# Redesigning a minibinder against a MoaD/ThiS family protein

The starting design was an 83-residue helical minibinder, and its target was a MoaD/ThiS family protein from Actinomycetota. Nothing was assayed: all structures and effects on binding below are a model's predictions.

Target sequence: MAAQMKTGEGLVRVEFFGPFREFGHRVDLTVPSEVSFEELVSLLEERVGPGFADRAARRNTTFILDSRIVPPQALGEVRVCPGDRAAFALLVGGG

Starting binder sequence: SEEEEDRRLIRVLRRVARRQDRSQRDFLRNAERKARRAGSSRERAGRLGAAAIVFRMLAEELGMEEEARELRRFLPRLQRRIQ

Predicted starting complex, target first:
């Protein structure tokens, strides 16, 4: 069976901005294979504590994956792979 | 032009990034690279928009009010291009 071509370090770096700073600045998650957005949120809550999933689910949350804003309606199709960088930030209406 | 606006945005992002650690500077470098390789205005706006969201919040934390204000002005324009 051919091996995955991407490196096998298995780390996903997740950074927190704005109100997400209460959970820290950054978490490096070891994942054995790609994970969904829901799986990522579960792993993060396990690592950073209760309340993370509720905060991430708020309408004003912006999820950024590999330097791309992921719209809320696309979150169910997200695949977060080893080597990716993700971020949780706040969408603020510009003025 | 759209290209001129993107150049102005990148200059603001770089000003904020100069006050950041290596991880954040690498984040911006990666976003710029992907924006250069983007096949559409929508994709390019998405790449620059992700950086703008992050760096606006970083500018606010650092008290870089002029840069934060500029990034707040860019974001609605980028969001329109993403749609």
């Amino acid at each position: 069976m051919a091996a995955q071509m991407k490196t096998g370090e298995g780390l996903v770096r997740v950074e927190f901005f704005g109100p997400f700073r209460e959970f820290g600045h950054r978490v490096d998650l070891t994942v054995p294979s790609e994970v969904s957005f829901e799986e990522l949120v579960s792993l993060l809550e396990e690592r950073v504590g209760p309340g993370f999933a509720d905060r991430a689910a708020r309408r004003n949350t912006t999820f950024i994956l590999d330097s791309r804003i992921v719209p809320p309606q696309a979150l169910g199709e997200v695949r977060v792979c080893p080597g990716d960088r993700a971020a949780f930030a706040l969408l603020v209406g510009g003025g | 032009s759209e290209e001129e606006e993107d150049r102005r945005l990148i200059r603001v992002l770089r000003r904020v990034a100069r006050r950041q650690d290596r991880s954040q500077r690498d984040f911006l470098r990666n976003a710029e690279r992907k924006a250069r390789r983007a096949g559409s205005s929508r994709e390019r706006a998405g790449r620059l928009g992700a950086a703008a969201i992050v760096f606006r919040m970083l500018a606010e934390e650092l008290g870089m009010e002029e840069e934060a204000r500029e990034l707040r002005r860019f974001l609605p324009r980028l969001q329109r291009r993403i749609q």

The binder met the target with two helices. Helix 3 laid A50, I53, V54, M57 and L58 across a largely nonpolar surface that included target F17, I64, I69, A89 and L90. On the same helix, R47 hydrogen-bonded to the backbone of target D66 and S67, R56 to that of target L90, and E61 formed a salt bridge with target R21. Helix 2 made mostly polar contacts through S23, Q24, N30 and K34.

All mutations were in the binder. Each variant was built from and compared with the baseline, the best design up to that point.

## 1. Q24I+N30Y

For Q24I+N30Y, the predicted consequence was much worse binding. On helix 2, Q24 had hydrogen-bonded to target E15 and N30 to target S67. Replacing both small amides with bulkier, more hydrophobic groups may have disrupted this polar edge, but the variant could not be placed reliably, so its contacts were unknown. The baseline stood.

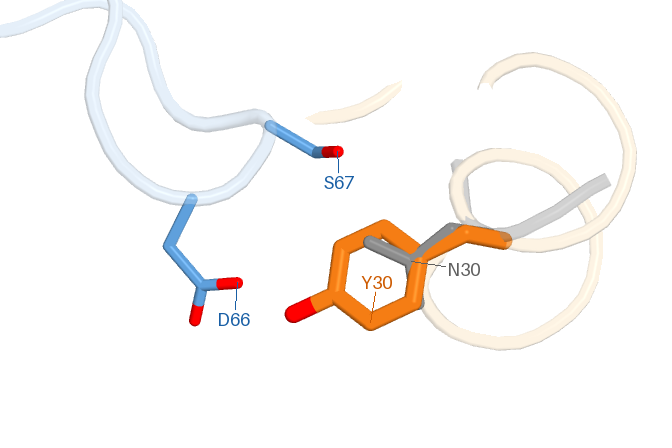
N30Y near target D66 and S67, with the variant laid onto the earlier pose; old side chains are gray, new ones orange and target residues blue. These views use one predicted model apiece and draw its polar contacts as dashes; the discussion ignores those that don't recur across predictions.

## 2. A50E+I53M

In predicted binding, the A50E+I53M variant was essentially unchanged. Its pose, however, differed. On helix 3, A50 had nestled against target I64, S67 and R68, and I53 against target I64 and I69. Now E50 hydrogen-bonded to target T62, while M53 lay against target E15 and F17. A charged side chain probably could not fit the alanine's snug site. The baseline was retained.

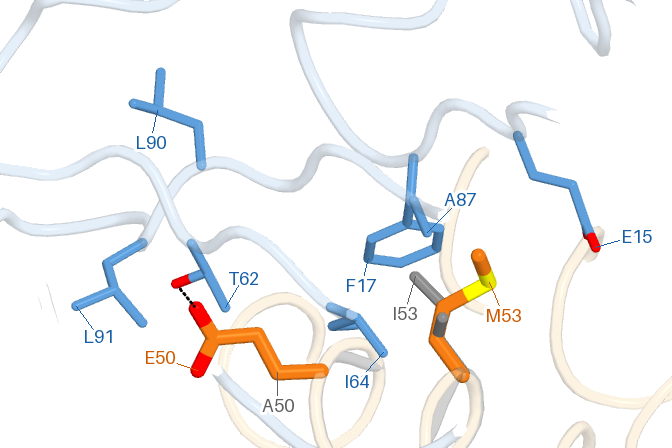
A50E+I53M with target E15, F17, T62, I64, A87, L90 and L91, the old binder laid onto the new pose.

## 3. Q24E+F27A

The computed effect of Q24E+F27A on binding was strongly unfavorable. Q24 had bonded to target E15, and F27 had grazed target E15 and R85; neither replacement held a steady contact. Nearby, S23 and N30 also lost hydrogen bonds. Repulsion between E24 and the target glutamate could have loosened helix 2, as could removing the ring. Both mutations were dropped.

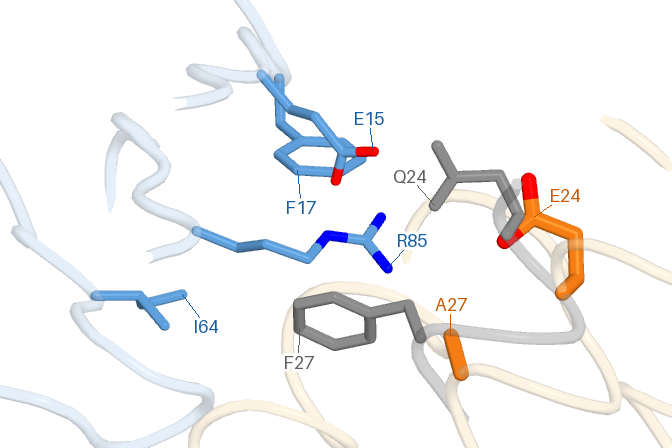
Q24E+F27A with target E15, F17, I64 and R85.

## 4. V54D+E61K

With V54D+E61K, modelled binding worsened sharply. No dependable pose emerged, but the old helix 3 contacts suggested two problems. V54 had rested on target F17, where an aspartate would bury a charge against a nonpolar ring. E61 had paired with target R21, which would repel a lysine. The baseline stayed.

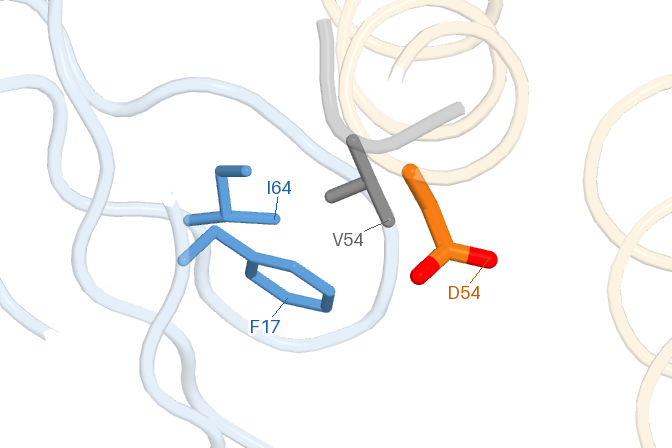
V54D with target F17 and I64.

## 5. S23R+G46Q+G49A

Binding by the S23R+G46Q+G49A variant was predicted to be impaired. S23 had hydrogen-bonded to target E15, R26 and R85. R23 formed a salt bridge with that glutamate but brought its positive charge close to target R26. On helix 3, Q46 and A49 turned the glycines' faint contacts into firmer ones around target R68 and I69. Charge repulsion may have outweighed these additions, and the variant was set aside.

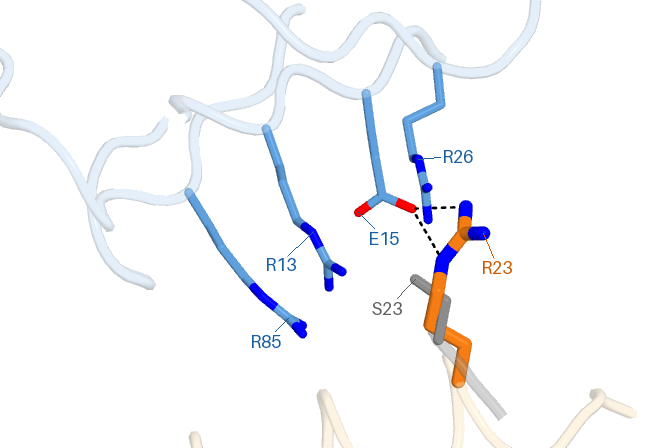
S23R with target R13, E15, R26 and R85.

## 6. P76H+Q79V

The predicted effect of P76H+Q79V on binding was favorable. Both positions lay on helix 4. Q79 had only brushed target L91, whereas V79 settled against it, a natural pairing of aliphatic groups. Binder I53 and R56 also gained contacts with that leucine. Position 76 made no steady contact before or after, although removing proline may have steadied the helix. This variant became the baseline.

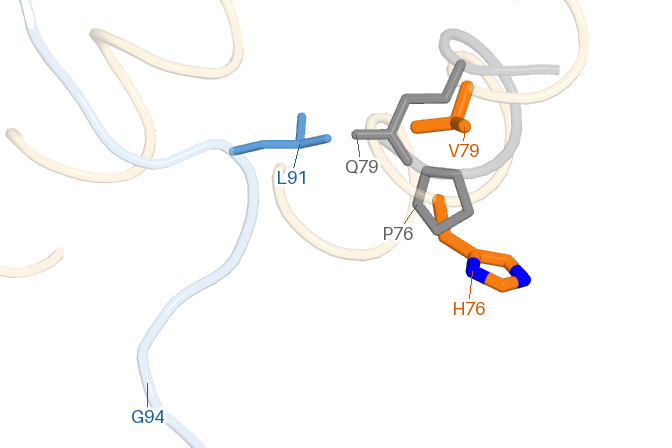
P76H+Q79V with target L91 and G94.

## 7. F27N+R56H

F27N+R56H led to a large decline in predicted binding. F27 had leaned on target R85; N27 instead hydrogen-bonded to target E15 and R85, while binder S23 lost its backbone bond to the latter. R56 had reached the backbone of target L90 and L91, but the shorter H56 simply lay against target V92. The new bonds apparently did not repay the losses, and neither mutation was kept.

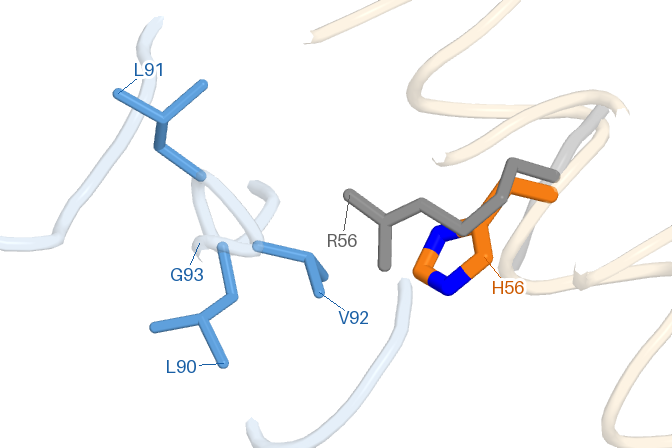
R56H with target L90, L91, V92 and G93.

## 8. S23R+L75P

The S23R+L75P variant was expected to be severely impaired in binding. Its position on the target was uncertain. S23 had been hydrogen-bonded to target R85, an unwelcoming neighbor for another arginine. L75 had made only slight contact with target L91, but proline lacks a backbone NH and may have distorted helix 4. The baseline was unchanged.

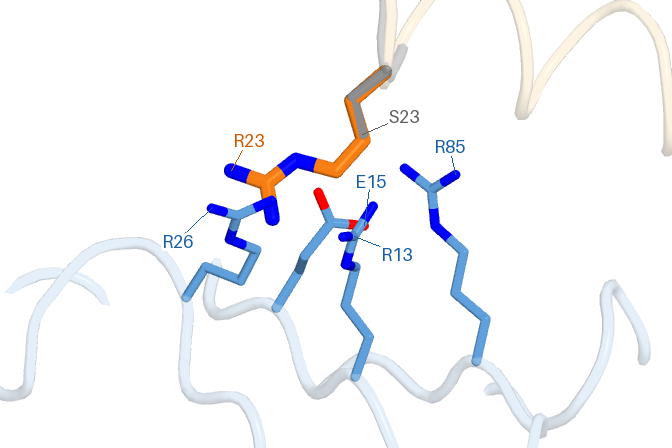
S23R near target R13, E15, R26 and R85, with the variant laid onto the earlier pose.

## 9. G46W+L58W

The modelled effect of G46W+L58W on binding was unfavorable. Where G46 had skimmed the target, W46 spread over target R68, I69 and P71. W58 touched target F17, as the leucine had. Meanwhile, R47 lost its bond to target S67, R56 its bond to target L90, and M57 its contact with target G18. The large rings may have nudged helix 3 out of its close fit. They were not retained.

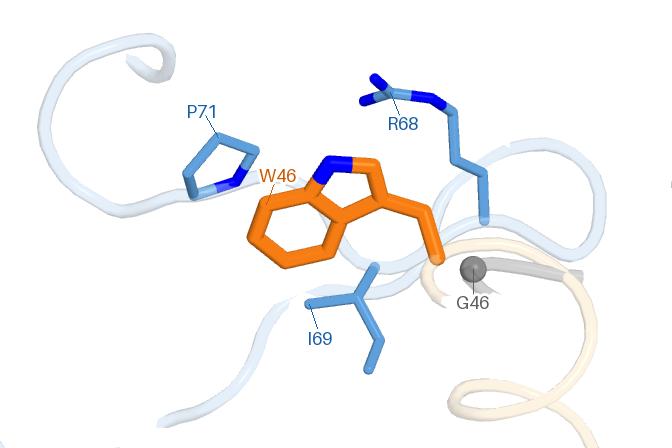
G46W with target R68, I69 and P71.

## 10. A50S+I53L+R56Q

Under A50S+I53L+R56Q, predicted binding worsened. S50 added a hydrogen bond to the backbone of target S67 but lost the alanine's contact with target R68. L53 abandoned the isoleucine's partners, target I64, I69 and L91, for target T62 and V92. Q56 gave up the arginine's backbone bonds. Even conservative changes seemed able to unsettle helix 3, and the baseline remained.

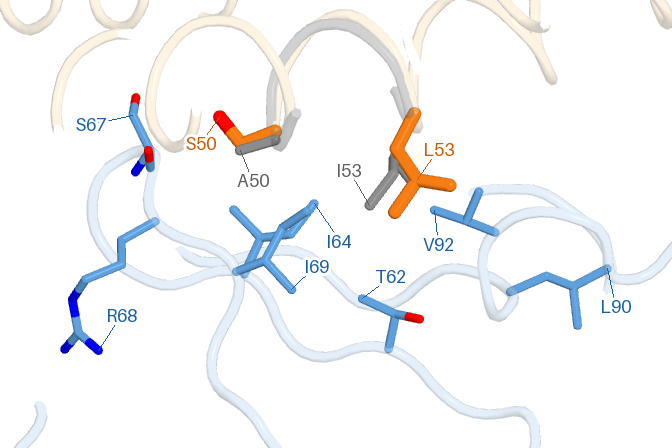
A50S+I53L with target T62, I64, S67, R68, I69, L90 and V92.

## 11. S23M+F27L+R56E

Computed binding for the S23M+F27L+R56E variant was greatly impaired. No trustworthy pose was found. S23 and F27 had both engaged target R85, and the replacements removed a hydroxyl and an aromatic ring suited to an arginine. Glutamate could not donate the hydrogen bonds that R56 had made to the target backbone. The causes could not be separated, and all three mutations were discarded.

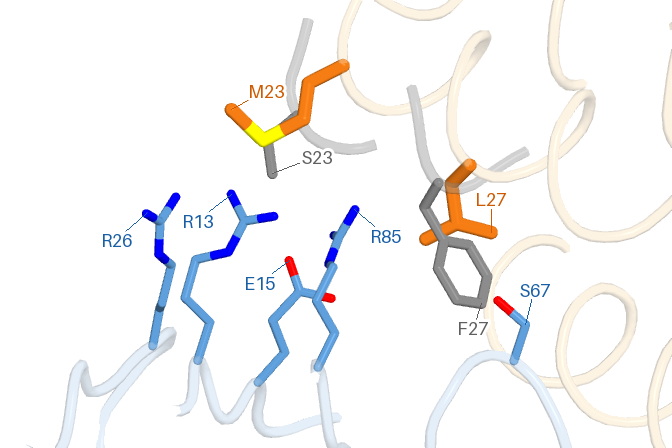
S23M+F27L with target R13, E15, R26, S67 and R85.

## 12. K34R+R47Y

The expected effect of K34R+R47Y on binding was markedly unfavorable. R34 preserved the lysine's salt bridge with target D66. Y47 lay against target S67 and R68 but lacked the arginine's bonds to the backbone of target D66 and S67. Binder contacts with target I64 and R85 also lapsed. The loss of R47 was the likelier cause, although it was not tested alone. The baseline stood.

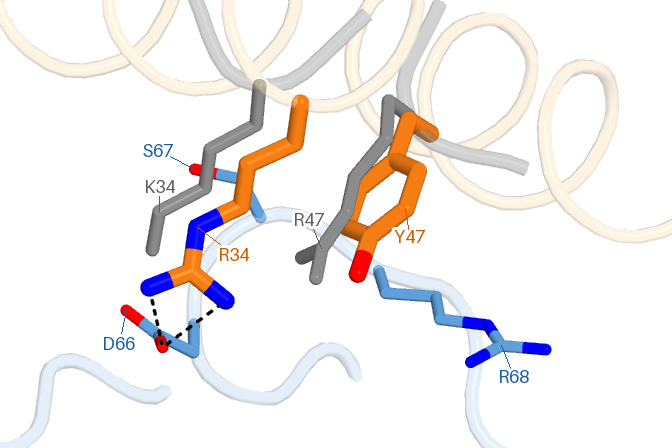
K34R+R47Y with target D66, S67 and R68.

## 13. M57F+L62R+V79Q

With M57F+L62R+V79Q, predicted binding improved. F57 covered the same target residues as the methionine, F17, G18, A89 and L90, and its rigid ring may have filled that nonpolar site better. Position 62, also on helix 3, had no steady contact either way. Restoring Q79 gave up the contact with target L91, and R56 lost its backbone bonds, so neither appeared essential. S23 gained a hydrogen bond to target R13. All three mutations entered the baseline.

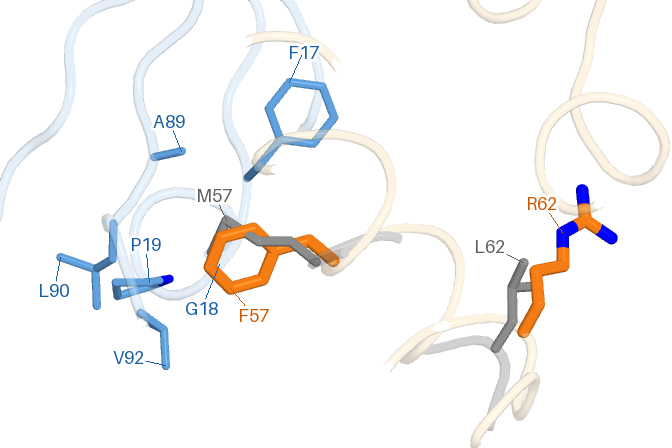
M57F+L62R with target F17, G18, P19, A89, L90 and V92.

## 14. R47Y+R56M

In modelled binding, the R47Y+R56M variant was heavily impaired. The binder adopted another pose, in which Y47 had no steady contact and M56 met target F17. Because R56 had only grazed target L90 and V92 in the baseline, losing R47's hold on the target loop seemed the more probable cause. Neither mutation was carried forward.

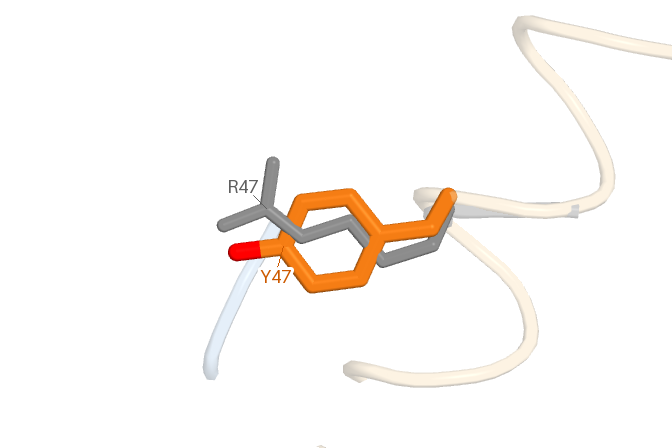
R47Y, with the old binder laid onto the new pose and no target residue near enough to draw.

## 15. F27K+I53M

The predicted effect of F27K+I53M on binding was strongly unfavorable. K27 formed a salt bridge with target E15 but put a positive charge beside target R85, where the ring had rested. Binder S23 lost its bonds to target R13 and R85. M53 left target I64 and I69 for target T62, A89 and L91. Since I53M had appeared in the neutral variant 2, albeit in another pose, suspicion fell more on the lysine. The baseline stayed.

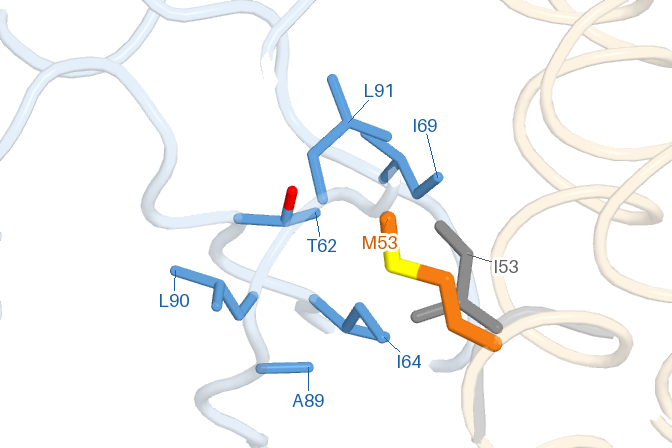
I53M with target T62, I64, I69, A89, L90 and L91.

## 16. Q24M+R47Y+H76P

Q24M+R47Y+H76P brought a steep fall in computed binding. The pose changed again: Y47 lay against target L91 and V92, away from the loop that R47 had held. M24 lost the glutamine's bonds to target E15 and R85 and merely brushed target S67. Position 76 still had no steady contact. The recurring loss of R47 was a plausible cause, and the variant was dropped.

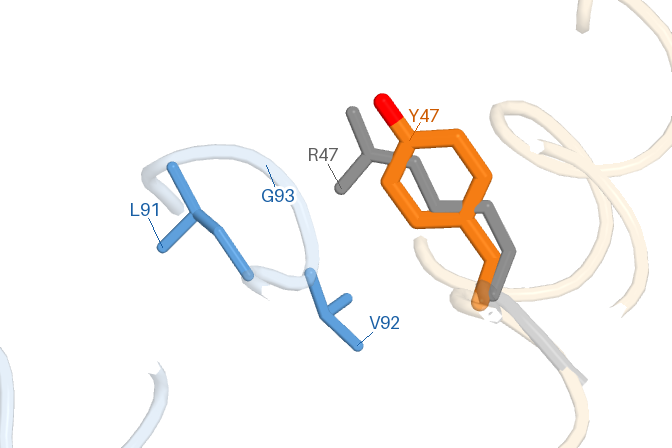
R47Y with target L91, V92 and G93, the old binder laid onto the new pose.

## 17. A31T+R47Y

Binding by the A31T+R47Y variant was modelled as impaired. On helix 2, A31 had lightly touched target S67, whereas T31 made no steady contact. The binder again shifted, taking Y47 to target L91. With so marginal a contact lost at position 31, this further suggested that R47 helped fix the pose. The baseline was kept.

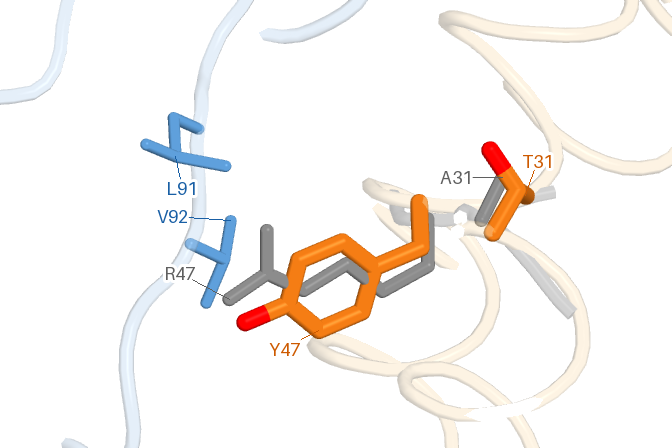
A31T+R47Y with target L91 and V92, the old binder laid onto the new pose.

## 18. F27W+R47W

The computed effect of F27W+R47W on binding was highly unfavorable. In an altered pose, position 27 moved from target R85 to target I69, and position 47 from the loop at target D66 and S67 to target L91. Like tyrosine, tryptophan seemed unable to replace arginine's long reach and multiple hydrogen-bond donors. Neither mutation was adopted.

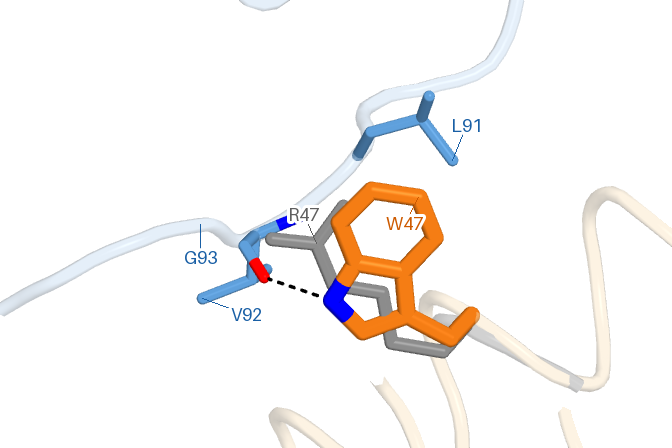
R47W with target L91, V92 and G93, the old binder laid onto the new pose.

## 19. Q24M+V54I

For Q24M+V54I, the prediction was improved binding. V54 had touched target F17; I54, one carbon larger, also reached target I64. M24 surrendered the glutamine's bonds to target E15 and R85 and only skimmed the surface, so those bonds were apparently dispensable. Fuller hydrophobic packing at position 54 was a plausible explanation, though neither mutation was isolated. This variant became the baseline.

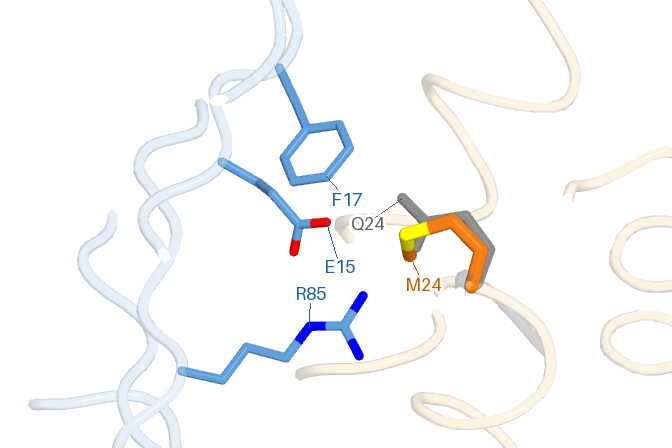
Q24M with target E15, F17 and R85.

## What the target wants from a binder

Variant 19 was the best design overall, with a confidently modelled interface and predicted binding far better than the start. It carried Q24M, V54I, M57F, L62R and P76H.

Final binder sequence: SEEEEDRRLIRVLRRVARRQDRSMRDFLRNAERKARRAGSSRERAGRLGAAAIIFRFLAEERGMEEEARELRRFLHRLQRRIQ

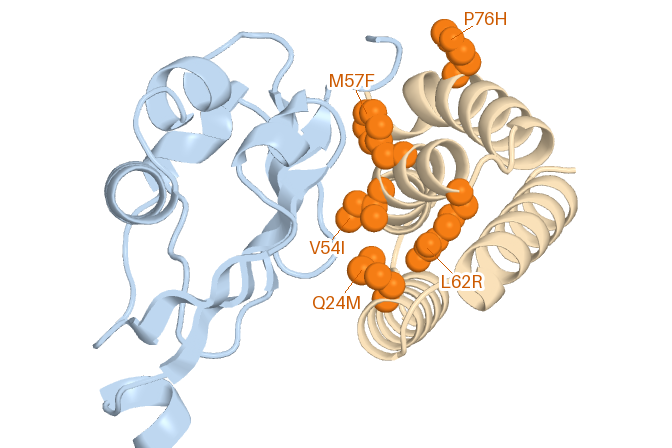
The final complex, with the target pale blue, the binder pale orange and side chains that differ from the start as orange spheres.

The predictions favored a closely fitted hydrophobic face on helix 3: a small A50 against target I64, S67 and R68, branched I53 and I54 spanning target I69, I64 and F17, and F57 and L58 against target F17. Modest enlargements at positions 54 and 57 accompanied predicted gains, whereas tryptophans at 46 and 58 accompanied a loss.

Around this core, the favored designs kept an arginine at 47 to bond to the backbone of target D66 and S67, a positive K34 for target D66, a negative E61 for target R21, and a polar N30 for target S67. Target R13 and R85 were best served by a small hydrogen-bonding S23, with an aromatic F27 against the latter.

The predictions argued against aromatics at 47, positive charges at 23 or 27, and acidic residues at 24 or 54, and they suggested caution with proline in helix 4. Because mutations always came in groups, these preferences remained inferences, strongest for positions 27 and 47, where every variant with a replacement fared worse.